The site on this ferredoxin from Novispirillum itersonii poses a problem of nonpolar fit. Its loops and helices present prolines, aromatic rings and aliphatic side chains, which a binder must cover while accommodating the polar groups among them. The binder here is a nanobody. All structures and binding effects below are inferred by computation, not observed in experiments.

Target sequence: MDREGLPPDGVRPFVFLEEALKPLGLCLRGGFTLTETDGLGEGSLLLVGSVGSALWSVAPQQFRAVDDPLDDWTRRVIDPLAARCGARVLYPFAGPPFYPFQHWLRRALGLHPSPTGLLMDPVYGLWHALRAALILPVPWSEPPPAAHPSPCETCEDKPCLSVCPVQAITPAGPQPHRCAAELTGLDRGRCVPQGCLARQACPVGRTDRYPTAQQAFHQRAFLRLIS

Starting nanobody: QVQLQESGGGLVQAGGSLRLSCAASGTDLSGSNNGWYRQAPGKEREFVATILIKGKIDYADSVKGRFTISRDNAKNTVYLQMNSLKPEDTAVYYCAVIEYLFADSPDYEVYWGQGTQVTVSS

Predicted structure:
């Protein structure tokens, strides 16, 4: 991602944000200039996320005993940073209102959906997530991303399509309701303690795969959301 | 894949009522968050009402007491009953379905309908 931006104190804002986010296991995941159709005023929108296990090496040490400790942690580390930049903050977990974070990530980085519905990153595979968006009063200075083919276009085996025990991943797209029905049933199988088999089967970005403990943490959080 | 079709908009006099419907295909609404948003010309799209996966309902302050969201799982349809309509309720109303992709992220996909016009005359 390009680090150019307007300076707050002789330092470009995007460079400042990247440097501040890095010790938190976070990074910028692109951005764009807001338009009228976005309905968020003028300025730029910057995506904040984590790639691979970077977040997990930092955040759990600072969790509090609350129901959603990663969301709690995210607010605690991002709110002060946004205040320093004069940025408005949006969190994907704070809806309503719900914002189209997946659409924004596609727009910012030119990524394409995988058969799982998660966006395919050519380096990180499916092992990345968004934690916030920052709206800054300055325009985004980068050109739109060039079109890039998805790694899924050359993936012959597509093992993500075959390993889910309830066939929640299909050629026509993900069927998240099948996954939700299985996870809330009497036998939760291995997906809760081990993570999603279909996501793990993807050959792209294997070195960035979340540790099993992180995957299990996310599965338990999802169960609380849908039960 | 996910397709949303709103209906029930139209022209109504102030104080009147309308019922909006949003029929969904390609997903099961009982497994998602559902909502209504609206956009008047030259304004930001604004939240109106939501019914969450677990059934919690929330409204924008401007519509509380006048609007009611509901969901019929058998018809895979979400409704917005709008009573005591005011000229300031004039907008295009959009159905939204918020579908979680997977458990390891707070990421979700938002699907929008094409919208239905509501016009409230004085």
């Amino acid at each position: 991602m390009d680090r150019e931006g307007l300076p707050p104190d002789g330092v470009r804002p995007f460079v400042f944000l990247e440097e501040a986010l890095k010790p938190l296991g976070l990074c910028l995941r692109g951005g764009f200039t807001l338009t009228e159709t976005d309905g968020l005023g003028e300025g730029s929108l910057l995506l904040v996320g984590s790639v691979g296990s970077a977040l997990w090496s930092v955040a759990p040490q600072q969790f509090r005993a609350v129901d959603d400790p990663l969301d709690d942690w995210t607010r605690r580390v991002i709110d002060p940073l946004a205040a320093r930049c004069g940025a408005r903050v949006l969190y994907p977990f704070a809806g309503p209102p719900f914002y189209p974070f997946q659409h924004w990530l596609r727009r910012a980085l030119g990524l394409h959906p995988s058969p799982t519905g998660l966006l395919m990153d050519p380096v990180y595979g499916l092992w990345h997530a968004l934690r916030a968006a920052l709206i800054l009063p300055v325009p985004w200075s980068e050109p739109p991303p060039a079109a890039h083919p998805s790694p899924c276009e050359t993936c012959e085996d597509k093992p993500c399509l075959s390993v889910c025990p309830v066939q929640a991943i299909t050629p026509a797209g993900p069927q998240p309701h099948r996954c939700a029905a299985e996870l809330t049933g009497l036998d939760r199988g291995r997906c809760v303690p081990q993570g999603c088999l279909a996501r793990q089967a993807c050959p792209v970005g294997r070195t960035d795969r979340y540790p099993t403990a992180q995957q299990a943490f996310h599965q338990r959080a999802f169960l609380r959301l849908i039960s | 894949q996910v397709q949303l079709q709103e209906s029930g908009g139209g022209l109504v006099q102030a104080g009147g009522s309308l019922r909006l419907s949003c029929a969904a295909s390609g997903t099961d609404l009982s497994g998602s968050n559902n909502g209504w948003y609206r956009q008047a010309p030259g304004k930001e799209r604004e939240f109106v009402a939501t019914i969450l996966i677990k059934g919690k309902i929330d409204y924008a302050d401007s519509v509380k007491g006048r609007f009611t969201i509901s969901r019929d799982n058998a018809k895979n349809t979400v409704y917005l009953q709008m009573n005591s309509l005011k000229p300031e309720d004039t907008a295009v109303y959009y159905c939204a379905v918020i579908e979680y992709l997977f458990a390891d992220s707070p990421d979700y996909e938002v699907y929008w309908g094409q919208g239905t016009q509501v016009t409230v005359s004085s």

Numbering runs sequentially along each chain, without an antibody scheme. Edits are always to the binder, and the residues it touches are the target's.

The first mutant changes serine 105 to isoleucine in CDR3, where the serine has no lasting contact. Predicted binding is reduced relative to the start. The isoleucine reaches Phe222 while binder Tyr100 loses that ring, so the edit may merely displace a useful contact.

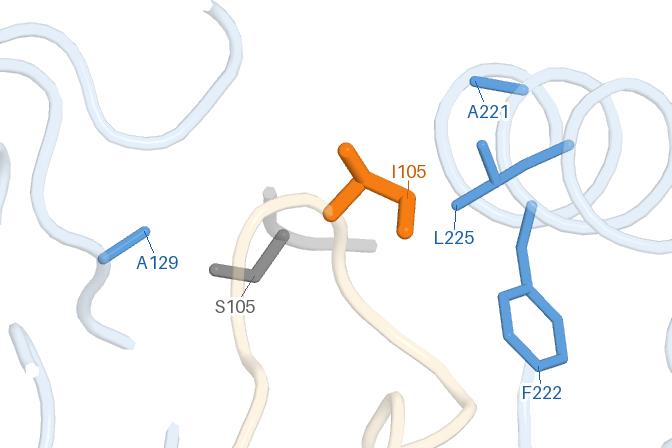
Serine 105 to isoleucine near Ala221, Phe222 and Leu225, with the old side chain gray, the new one orange and target residues blue. Each close-up shows one of several predicted models, with close polar atoms joined by dashes; some don't hold up in repeat predictions, and the text doesn't count them.

Tyrosine 100 to valine replaces a CDR3 ring lying against Phe222 and Leu225. Computed binding goes down sharply. Valine keeps Phe222 but loses Leu225, and is probably too short to span both.

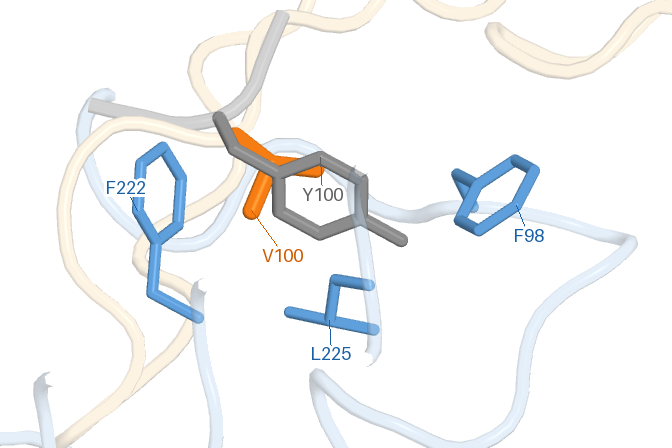
Tyrosine 100 to valine, with target Phe98, Phe222 and Leu225.

Phenylalanine 102 to glycine comes with alanine 103 to phenylalanine, both in CDR3. The old ring touches Thr116, Leu118, Ile169 and Cys196, and the alanine touches Gln219. The pair is predicted to be tolerated, without gain, and is not kept. The binder shifts, its glycine makes a backbone hydrogen bond with Thr116, and the new ring meets a patch including Ile169, Pro174, Pro176 and Phe222. One ring may compensate for the other.

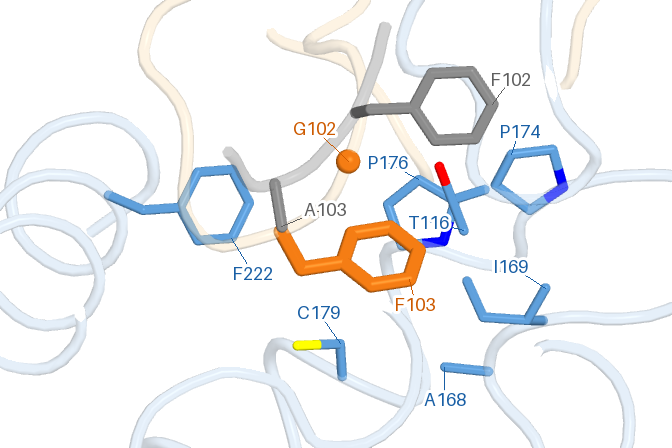
Phenylalanine 102 to glycine and alanine 103 to phenylalanine near target Thr116, Ile169 and Phe222, with the old binder overlaid on the new pose.

Another CDR3 mutant combines proline 106 to isoleucine with valine 110 to leucine. The proline rests on Pro92 and Phe93, the valine on Phe98 and Pro100. Predicted binding is improved, making this the best design so far. Isoleucine keeps the proline's partners and adds Arg131, while leucine lies on Tyr99 and Pro100. Fuller nonpolar packing plausibly outweighs a lost salt bridge between binder Asp104 and target Arg199, though neither edit can be credited alone.

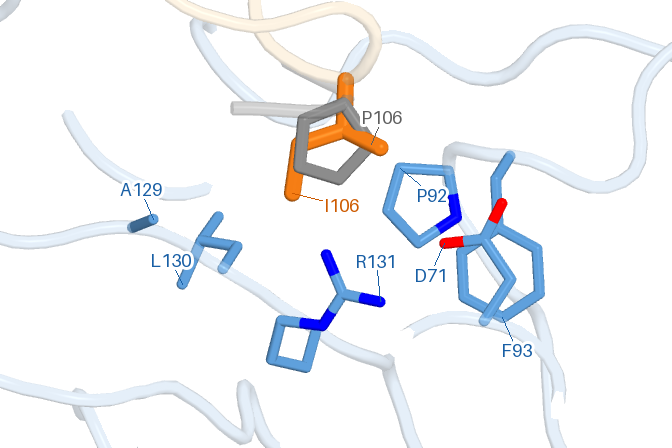
Proline 106 to isoleucine, with target Pro92, Phe93 and Arg131.

On that background, aspartate 104 to glycine is paired with tyrosine 108 to tryptophan, again in CDR3. The aspartate touches His218; the tyrosine contacts Pro92 and Phe98 and hydrogen bonds to the backbone of Pro92 and Tyr99. This mutant is predicted to be severely damaging. Tryptophan retains the packing without the hydrogen bonds, and glycine only grazes the target. Lost bonds and a looser loop could both contribute.

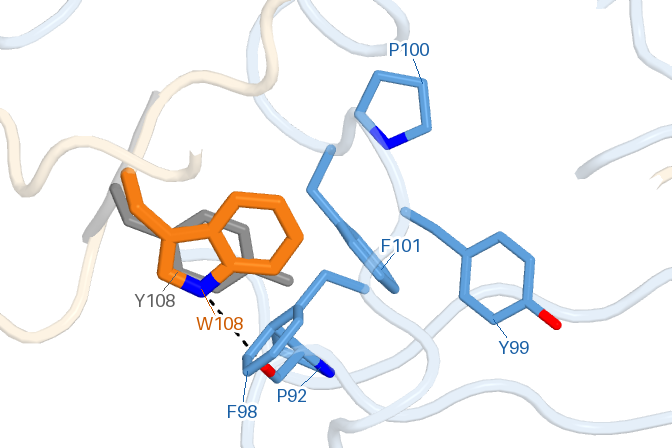
Tyrosine 108 to tryptophan, with target Pro92, Phe98 and Tyr99.

Phenylalanine 102 to arginine is tried with alanine 103 to glutamine. In the best design so far, the ring touches Ile169, Pro174 and Cys179, and the alanine touches Arg199. Predicted binding is greatly reduced. Arginine lies against Leu118 and Cys196, while glutamine meets His218 and hydrogen bonds to Gln219. Putting a charge in nonpolar surroundings may be costly, but the edits are not separated.

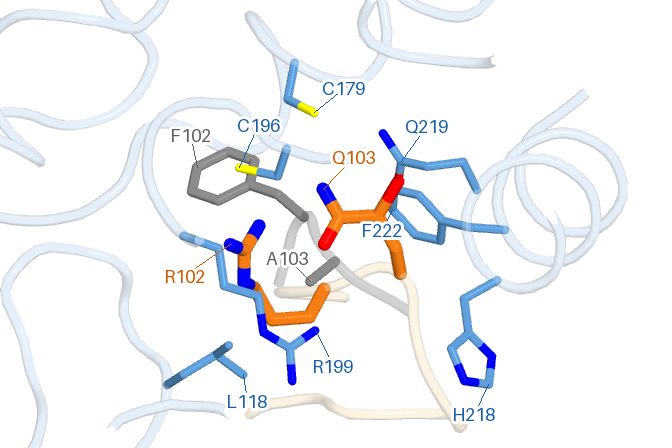
Phenylalanine 102 to arginine and alanine 103 to glutamine, with target Leu118, Cys196 and Gln219.

Phenylalanine 102 to tyrosine alters the same ring, alongside isoleucine 106 to tyrosine at the contact with Pro92, Phe93 and Arg131. Computed binding goes down steeply. Binder Tyr102 leaves the Ile169 patch for Leu118 and Cys196, and binder Tyr106 loses Arg131 but gains Leu225 and a hydrogen bond to Asp71. The contacts do not clearly explain so large a loss.

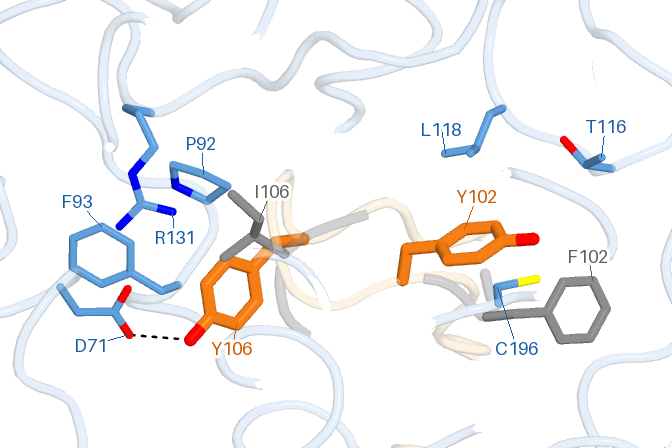
Phenylalanine 102 to tyrosine and isoleucine 106 to tyrosine, with target Asp71, Phe93, Leu118 and Cys196.

In CDR2, aspartate 58 to glutamate lengthens a side chain that just brushes Pro96. The edit is predicted to be advantageous and is carried forward. Glutamate settles against Pro96, probably because the extra methylene gives it reach without changing the charge. Binder Ile53 also picks up Leu225.

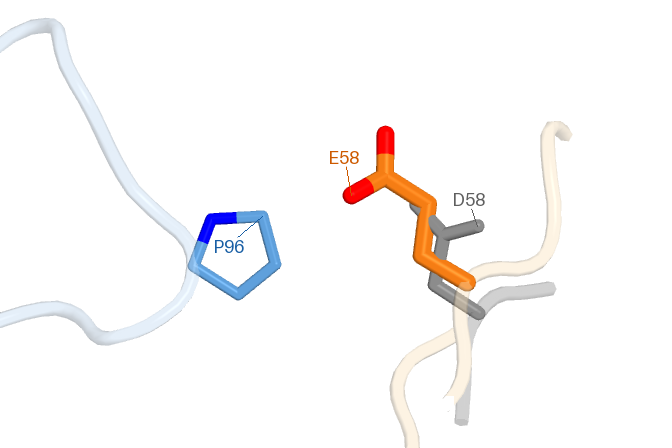
Aspartate 58 to glutamate, beside target Pro96.

Tyrosine 108 to isoleucine replaces a residue that touches Pro92 and Phe98 and hydrogen bonds to the Tyr99 backbone. The result is a large reduction in predicted binding. Isoleucine holds only Phe98. Together with the tryptophan mutant, this suggests that the site favors a ring whose hydroxyl can reach the target backbone.

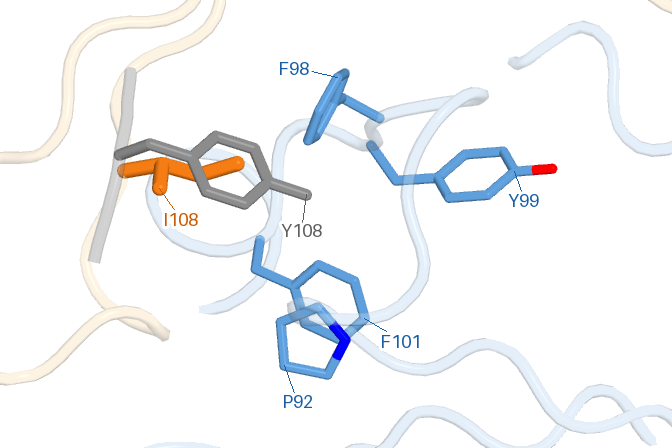
Tyrosine 108 to isoleucine, with target Pro92, Phe98 and Tyr99.

Isoleucine 98 to threonine changes a CDR3 residue resting on the target's Phe98. Predicted binding is essentially unchanged, and isoleucine stays. Threonine touches the same ring, so a smaller branched side chain seems sufficient.

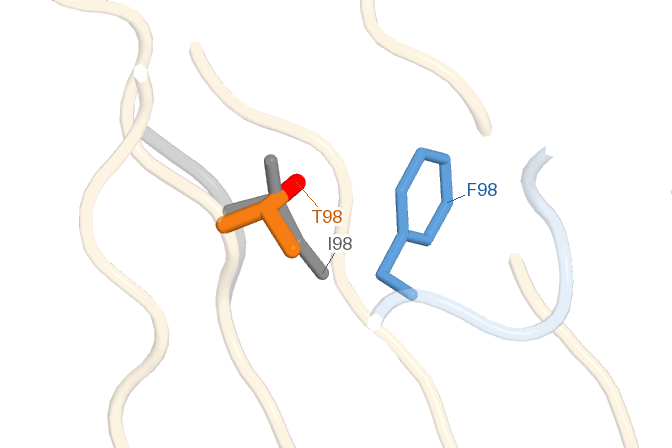
Isoleucine 98 to threonine, beside target Phe98.

Serine 105 to tyrosine revisits a position that now touches Ala221 and Phe222. The edit is predicted to be tolerated but is not adopted. Tyrosine keeps both partners and hydrogen bonds to Asp71. That bond may only repay the cost of stripping water from the polar groups.

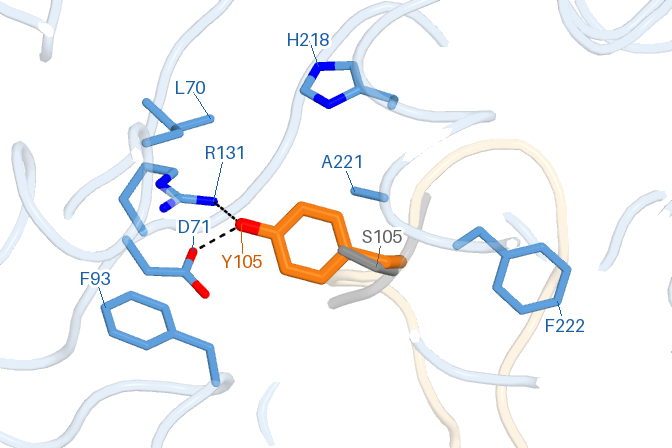
Serine 105 to tyrosine, with target Asp71, Ala221 and Phe222.

The next mutant joins phenylalanine 102 to valine with aspartate 104 to phenylalanine. The old ring contacts Thr116, Ile169, Cys179, Cys196 and Phe222, and the aspartate hydrogen bonds to His218. Computed binding stays about level, so neither edit is kept. Valine touches Ile169, Pro174 and Pro176, while the new ring covers Cys179, Leu183, Cys196 and Gln219. Nonpolar coverage appears to be redistributed.

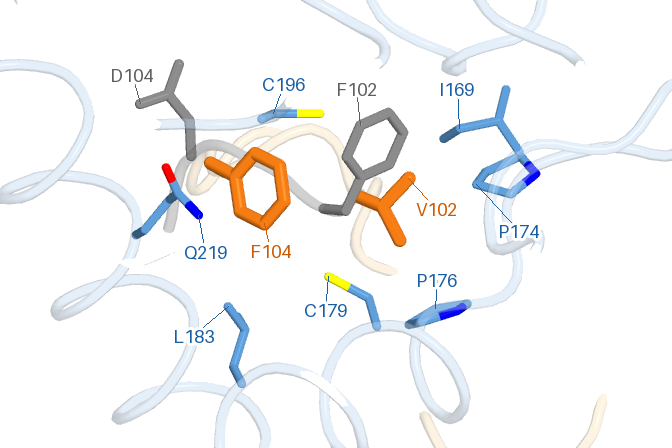
Phenylalanine 102 to valine and aspartate 104 to phenylalanine, with target Ile169, Pro176, Cys179 and Cys196.

Alanine 103 to phenylalanine is now made alone, where the methyl group only skims Leu118, Arg199, His218, Gln219 and Phe222. Computed binding goes up, and this becomes the best design so far. The new ring lies against Thr116, Leu118, Cys196 and Arg199, while binder Phe102 gives up Cys196 and gains Ala168. The rings seem to fill adjacent patches, which may explain why the same edit brought no gain beside a glycine.

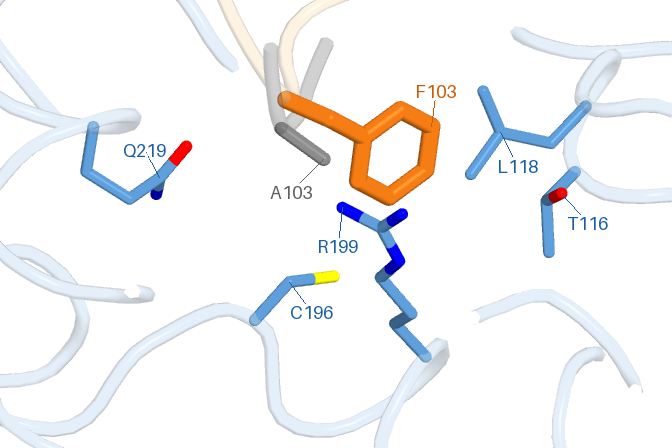
Alanine 103 to phenylalanine, with target Thr116, Leu118, Cys196 and Arg199.

Phenylalanine 103 to histidine swaps that ring, together with isoleucine 98 to valine at the contact with target Phe98. Predicted binding is about the same, and the pair is set aside. Valine still touches Phe98, and histidine retains Leu118 and Cys196. A smaller flat ring may preserve enough of the packing.

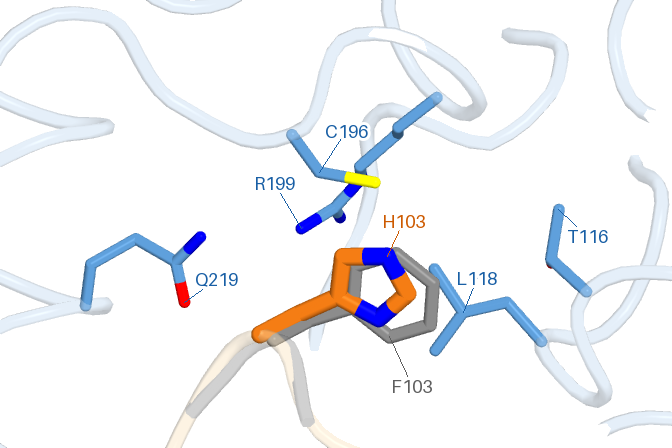
Phenylalanine 103 to histidine, with target Thr116, Leu118 and Cys196.

Phenylalanine 102 to glycine returns with glutamate 109 to aspartate, also in CDR3. The ring covers Ala168, Ile169, Pro174, Pro176, Cys179 and Phe222, and the glutamate touches Gln102. The mutant is predicted to be tolerated, with no gain to carry forward. Glycine makes little contact, while aspartate hydrogen bonds to Gln102. Binder Glu99 and Tyr100 pick up Pro176 and Phe222 respectively, which, with the new bond, may offset the missing ring.

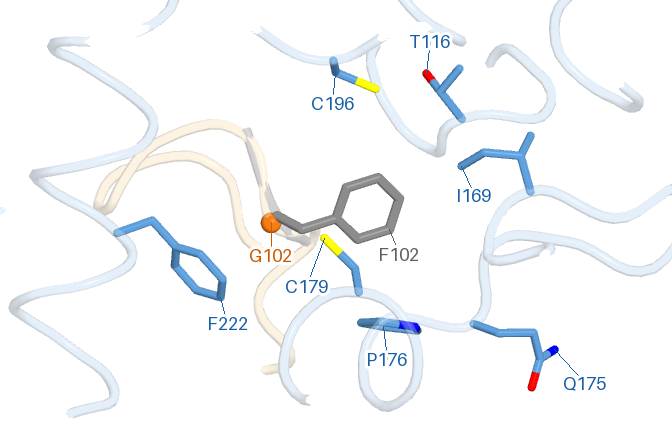
Phenylalanine 102 to glycine, with target Ile169, Pro176, Cys179 and Phe222.

The best design overall carries aspartate 58 to glutamate, alanine 103 to phenylalanine, proline 106 to isoleucine and valine 110 to leucine. Its predicted binding is greatly improved over the start, and its interface is modelled with confidence.

Final nanobody: QVQLQESGGGLVQAGGSLRLSCAASGTDLSGSNNGWYRQAPGKEREFVATILIKGKIEYADSVKGRFTISRDNAKNTVYLQMNSLKPEDTAVYYCAVIEYLFFDSIDYELYWGQGTQVTVSS

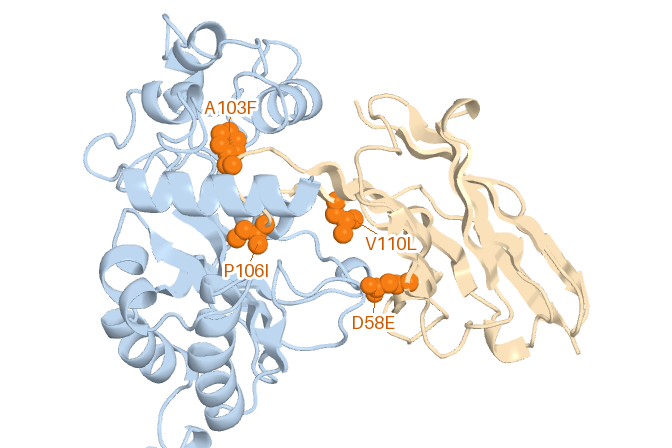
The final complex, with the target pale blue, the binder pale orange and side chains that differ from the start as orange spheres.

Against this target, the predictions favor an interface carried by an aromatic, largely nonpolar CDR3. Binder Tyr108 supplies a ring and hydrogen bonds to the target backbone, and binder Tyr100 reaches Leu225. Phenylalanines at 102 and 103 cover the patches around target Ile169 and Leu118. Isoleucine at 106 and leucine at 110 are favored as a pair, and glutamate at 58 extends CDR2 to target Pro96.

Binder position 98 accepts smaller branched residues, and 105 accepts serine or tyrosine. Position 102 can shrink in paired edits where a phenylalanine sits at 103 or 104. The predictions argue against valine at 100, isoleucine at 105 and replacing the tyrosine at 108. Arginine or tyrosine at 102, glutamine at 103, glycine at 104 and tyrosine at 106 also warrant caution, although each appears only within a pair predicted to be damaging.